Q: The target is a DUF4375 domain-containing protein from Nocardioides jejuensis.

Target sequence: MTCLDDQMRVVAALSMTAVLSVTACSGSGKSQQTPSDSTPTAASIDSVTPMPTDDAWDLYERLGDGDRSALSTRQQAVFAICDLRQEVNSGGFDSYFRSWGGDTAQVALVALPEALGDSWAALLQEAMRTLGPQYPADADARSDLLEDRDVIAELNELDSRLYELEEATDADDRVNAYLAAAP

Starting minibinder sequence: GPDIYVADIEPDRLTLYRNDEYVGTRDLDPEEGPIHRLVFDLPDGDVVIILIIREGDETYVTIARLPNN

In silico complex, binder last:
Amino acid sequence: MTCLDDQMRVVAALSMTAVLSVTACSGSGKSQQTPSDSTPTAASIDSVTPMPTDDAWDLYERLGDGDRSALSTRQQAVFAICDLRQEVNSGGFDSYFRSWGGDTAQVALVALPEALGDSWAALLQEAMRTLGPQYPADADARSDLLEDRDVIAELNELDSRLYELEEATDADDRVNAYLAAAP
Amino acid sequence: GPDIYVADIEPDRLTLYRNDEYVGTRDLDPEEGPIHRLVFDLPDGDVVIILIIREGDETYVTIARLPNN
């Protein structure tokens, strides 16, 4: 629904349980593990501190491919952001939309203003719009749209803008802070 | 079956209805910038998140229903 004179009405039919299922999130990207930076040495046990930057990725590596319905809403939002960052940084928005990672794009979108900022949310919205006015929940539908649309150059430009946001944002620290702020 | 949500968006506020029942109203403070993230608690324990993004002359609205756990 488009804006008309600063007044608009949006109508949406949502199921009673709109848990963003992550069964499609068990894609082939699971084979990559983030190295652990734990350094347990004999020098001093009391001085060994777990690396805080690994909390969200560590949780994602352990639980991200499973059933996410038992996770808190904030944890599911963190996993959706991890889906986004993992897929786009490895294969671009084209890969993200064609795969299970893109199944959680709407969860990432609503969380990004708080987690990583407005620029991240605006970028994801621009990328999702290349598929048309409505974002398909089904990966096969998204793939069909991408095959019918001539958006490769536009997606490549959006990939570059996400890489710039990654350089300008300490996203690991901010996602970890977002996860830790949960009540 | 699915619930029917209606969001009435005015320049300074958003009002949400669920199956014709009032859910809540939120102010849209223009000083918060072009992006508004609104959270509504439902009686069954779920939340509805409405994200409003203004780009130029266009307004994009996303409505997501998520569990609150």

All structures and outcomes here are computed predictions, not experimental measurements. What does L66->I, in the binder's sixth strand, do?

A: It is predicted to be deleterious. Leucine packs against the target's T73, whereas the isoleucine design cannot be placed reliably on the target. The two are equal in size, so branching closer to the backbone may be what fits poorly.

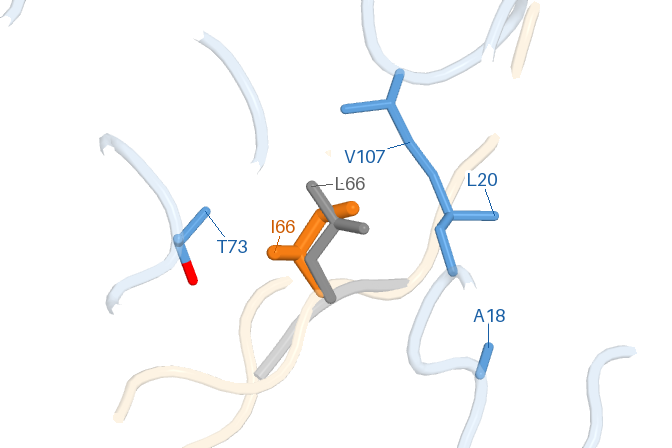
L66->I near target T73 and V107, with the old side chain gray, the new one orange and target residues blue. Each close-up shows one of several predicted models, with close polar atoms joined by dashes; the text follows the consensus of the predictions, so the two can differ.

Q: What about A7->N, in the binder's first strand?

A: That is expected to hurt. A7 forms a backbone hydrogen bond with target V10, and with asparagine the binding mode becomes uncertain. Asparagine could make the same bond, so that contact alone does not explain the result.

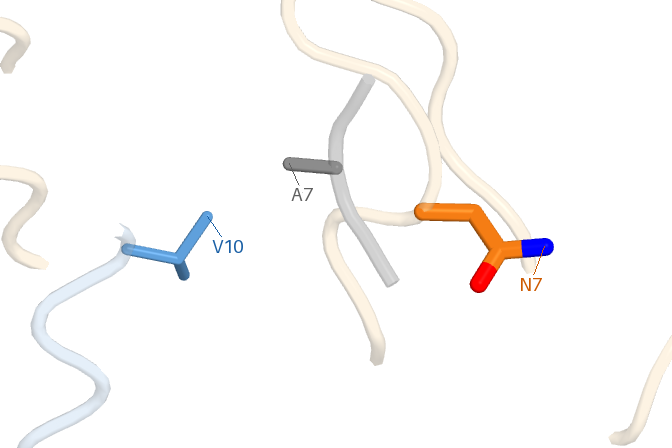
A7->N beside target V10.

Q: And I9->E, further along that strand?

A: It is computed to be unfavorable. I9 pairs with the backbone of target M8 and also packs against that residue, while glutamate leaves the complex without a dependable arrangement. A charged group is probably a poor replacement for a hydrophobic one next to methionine.

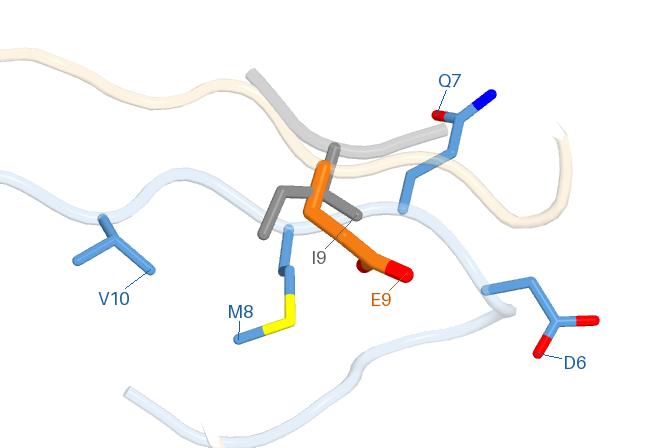
I9->E with target D6, Q7, M8 and V10.

Q: How does the neighboring binder substitution E10->K fare?

A: It is a predicted loss. E10 only grazes target D6, yet the lysine design has no clear docking position. A positive charge near an aspartate might look attractive, and this faint contact does not account for the outcome.

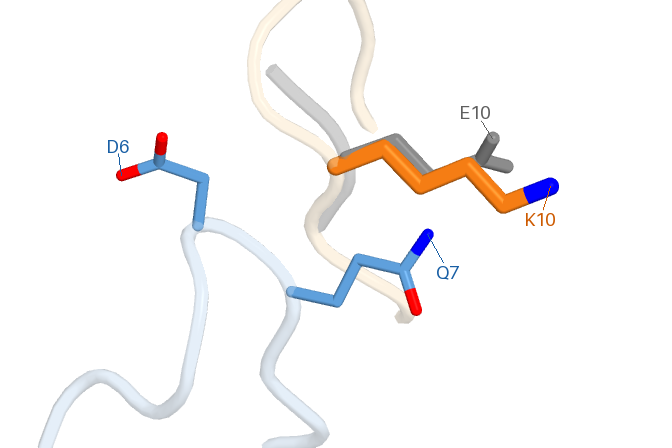
E10->K near target D6 and Q7.

Q: What happens with A64->V, in the binder's sixth strand?

A: It is predicted to be beneficial, and this becomes the best design so far. Alanine scarcely reaches target L14 and V110, whereas valine packs against V19, Q106 and V110. Binder L51 also gains contact with target P113, and binder T62 with Q106 and V110, although binder N69 loses its backbone hydrogen bond to T73. Valine suits strands, and its extra methyl groups seem to fill space that alanine leaves empty.

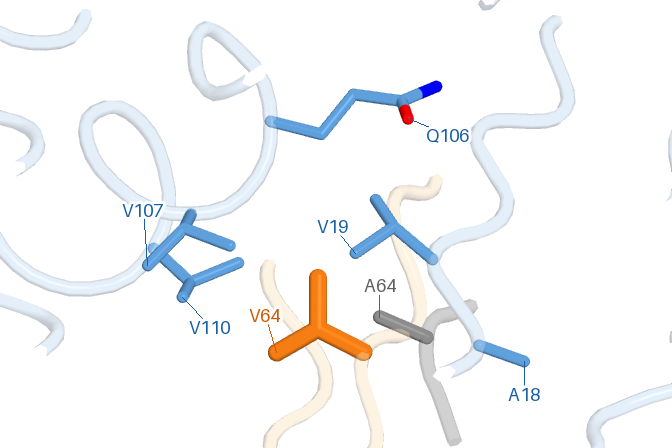
A64->V with target V19, Q106, V107 and V110.

Q: With V64 in place, what does L51->F do in the binder's fifth strand?

A: It is predicted to be severely damaging. Leucine nestles against L109, V110 and P113 on a target helix, and with phenylalanine the prediction no longer settles on a complex. Both are hydrophobic, so the rigid ring is probably too bulky for the site.

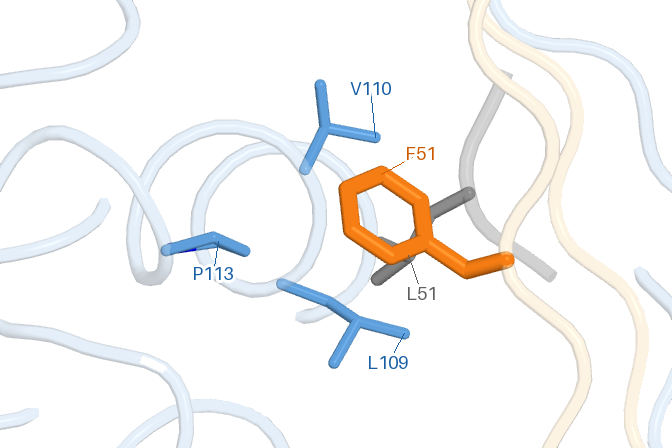
L51->F against target L109, V110 and P113.

Q: And D46->F, in the same binder strand?

A: That is a predicted gain, and it joins V64 in the best design so far. Aspartate hardly meets target M16, but phenylalanine packs against it, plausibly because an aromatic ring suits methionine better than a carboxylate does. Binder E10 also picks up contact with target Q7, and binder R65 and N69 gain hydrogen bonds to the backbones of target S15 and L71, respectively. Binder P67 loses contact with target Q76.

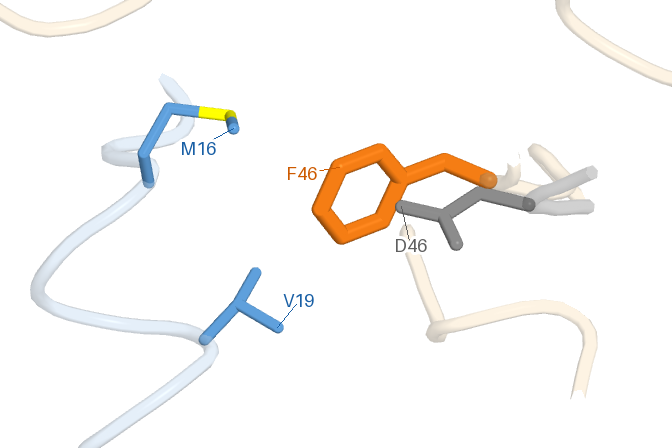
D46->F near target M16 and V19.

Q: What about Y5->M, in the binder's first strand?

A: It is predicted to be neutral, so tyrosine stays. Methionine keeps both the backbone hydrogen bond to target A12 and the packing against L14, suggesting that a ring is not essential. Binder D8 gains packing on target R9, while V6 loses it, and binder P2 and I4 lose contact with target A13.

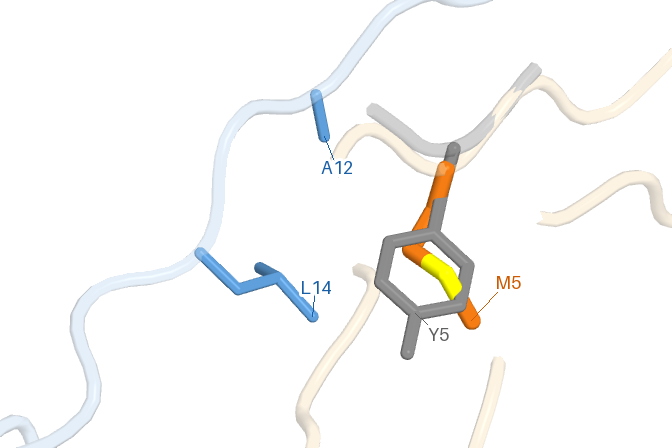
Y5->M beside target A12 and L14.

Q: How does R54->E, in the binder's fifth strand, turn out?

A: It is predicted to be tolerated, without an advantage, and is not kept. Arginine brushes target L4, glutamate packs against it, and binder P67 adds contact with target S69. Leucine offers no charge to pair with, which may be why the reversal matters little.

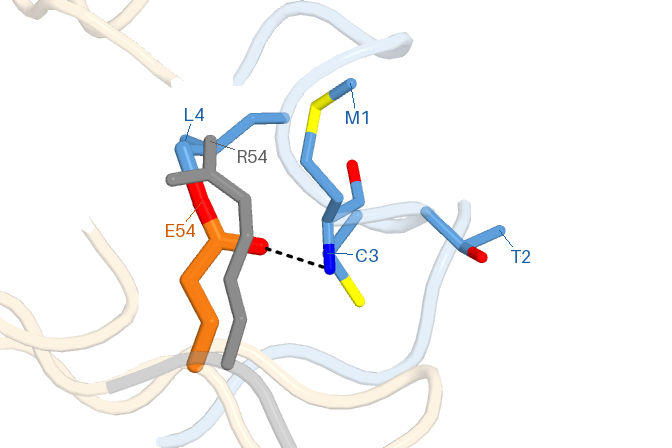
R54->E near target M1, T2, C3 and L4.

Q: And E31->L, in a binder loop?

A: The computed effect is neutral, so E31 remains. Neither side chain makes lasting contact with the target, so the added hydrophobic surface apparently has no partner.

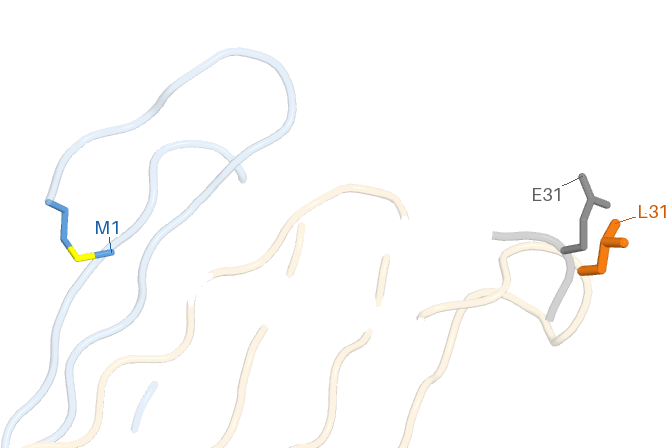
E31->L with target M1.

Q: What does R37->Q do in the binder's fourth strand?

A: It is computed to be favorable, and the best design so far now carries Q37, F46 and V64. Arginine hydrogen-bonds to the backbone of target V110 and forms a salt bridge with E114. Glutamine keeps the hydrogen bond and gives up the salt bridge. A shorter, uncharged donor may be easier to accommodate, though the contacts alone do not explain the gain.

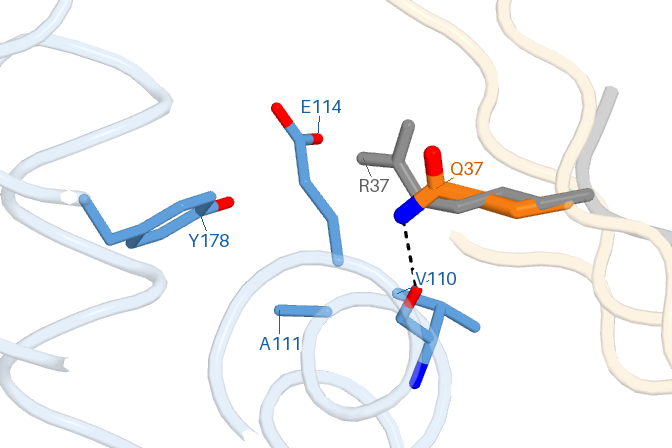
R37->Q with target V110, A111 and E114.

Q: What about I35->F, in that same strand?

A: It is expected to hurt badly. Isoleucine rests against target D118, while the phenylalanine design finds no convincing fit. There may be too little room for a ring against this helix.

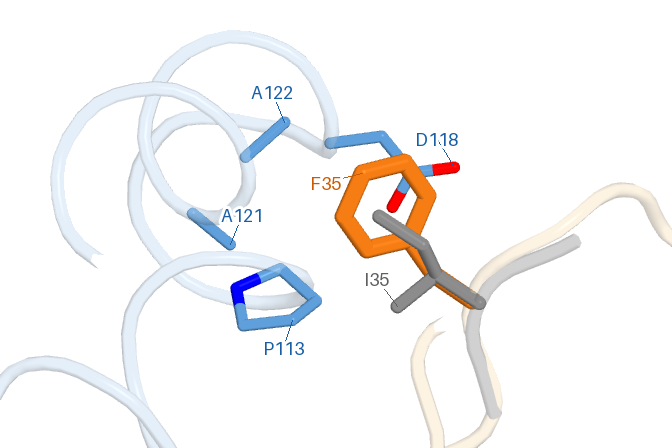
I35->F near target P113, D118, A121 and A122.

Q: How does V64->L in the binder fare?

A: It is a large predicted loss. Valine packs against target Q106 and V110, whereas leucine touches V107 and V110. Binder T62 loses its packing on Q106 and L109, and binder R65 loses its hydrogen bond to the backbone of target S15. The longer side chain seems to overfill the space and disturb its neighbors.

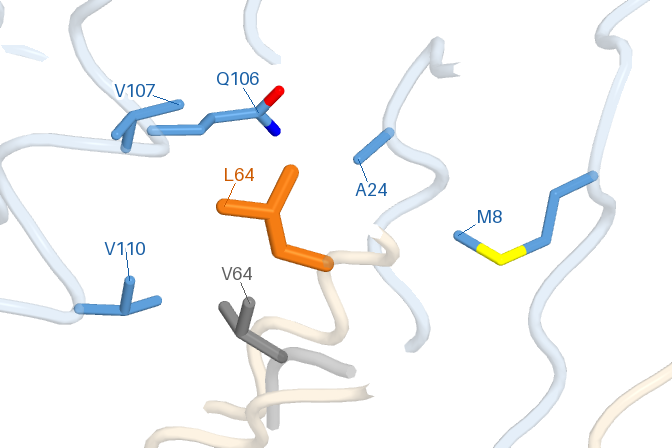
V64->L with target Q106, V107 and V110.

Q: And D57->F, in a binder loop?

A: It is predicted to be neutral and is not carried forward. Neither residue engages the target consistently, and binder V6 loses its packing on target R9. A ring presumably adds little when it has nothing to rest against.

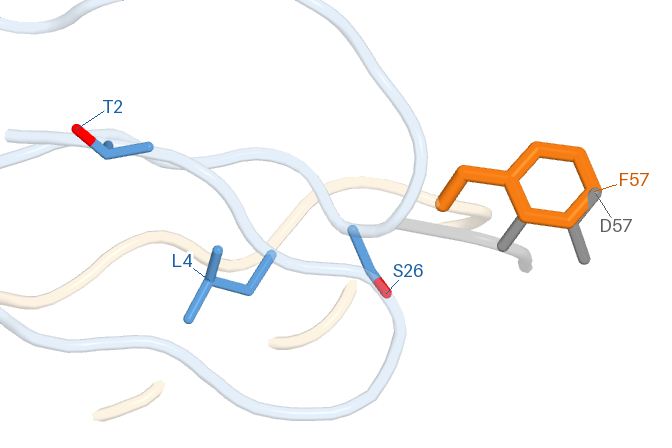
D57->F with target T2, L4 and S26.

Q: What does V64->F do to the binder?

A: It is computed to be strongly unfavorable. Valine's packing against target Q106 and V110 gives way to an uncertain placement of the whole binder. Together with the alanine and leucine results, this suggests a narrow size window, with alanine too small and both leucine and phenylalanine too large.

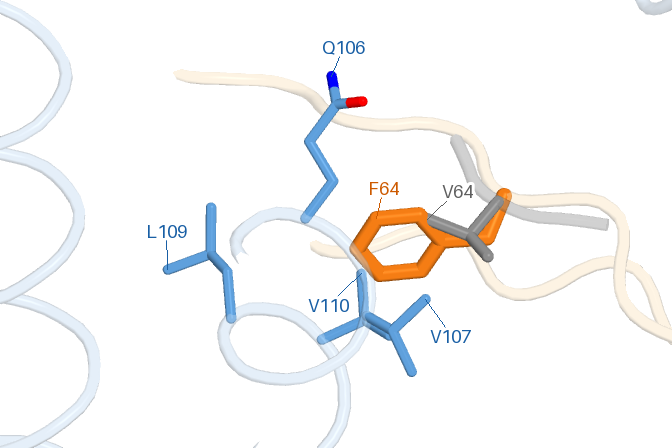
V64->F against target Q106, V107, L109 and V110.

Q: Which design is best overall?

A: The one with R37->Q + D46->F + A64->V. It is predicted to be far better than the starting design, and its interface is modelled with confidence.

Final sequence: GPDIYVADIEPDRLTLYRNDEYVGTRDLDPEEGPIHQLVFDLPDGFVVIILIIREGDETYVTIVRLPNN

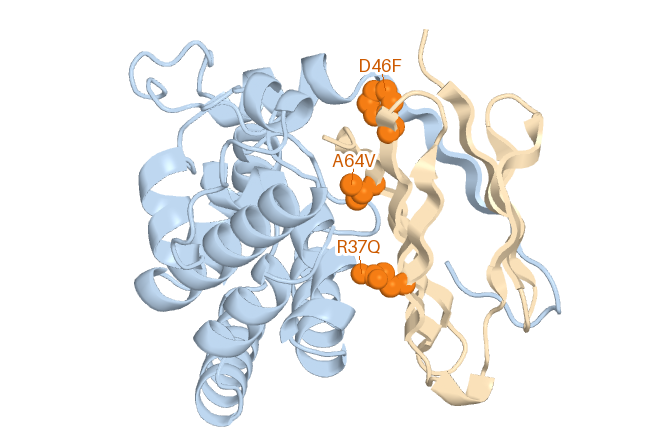
The final complex, with the target pale blue, the binder pale orange and the side chains that differ from the start as orange spheres.

Q: What does this target want from a binder?

A: The predictions favor a binder that pairs with the target's strand and also packs against its helices. Binder D3, Y5, A7 and I9 make backbone hydrogen bonds with target L14, A12, V10 and M8, respectively, and binder D8 forms a salt bridge with target R9. Position 5 accepts tyrosine or methionine, while alanine is preferred to asparagine at 7, isoleucine to glutamate at 9, and glutamate to lysine at 10.

Against the helices, the predictions favor aliphatic side chains of closely matched shape: isoleucine at binder position 35, leucine at 51 and 66, and valine at 64. Target V110 is a hub, meeting binder I49, L51, T62 and V64, and its backbone accepts a hydrogen bond from position 37, where glutamine is preferred to arginine. Phenylalanine is favored over aspartate at 46, although its contact with target M16 is not a steady feature of the final model.

The substitutions to avoid in these helix-facing positions are phenylalanine at 35, 51 or 64, leucine at 64 and isoleucine at 66. Hydrophobic residues at loop positions 31 and 57, or a charge reversal at 54, bring no predicted benefit.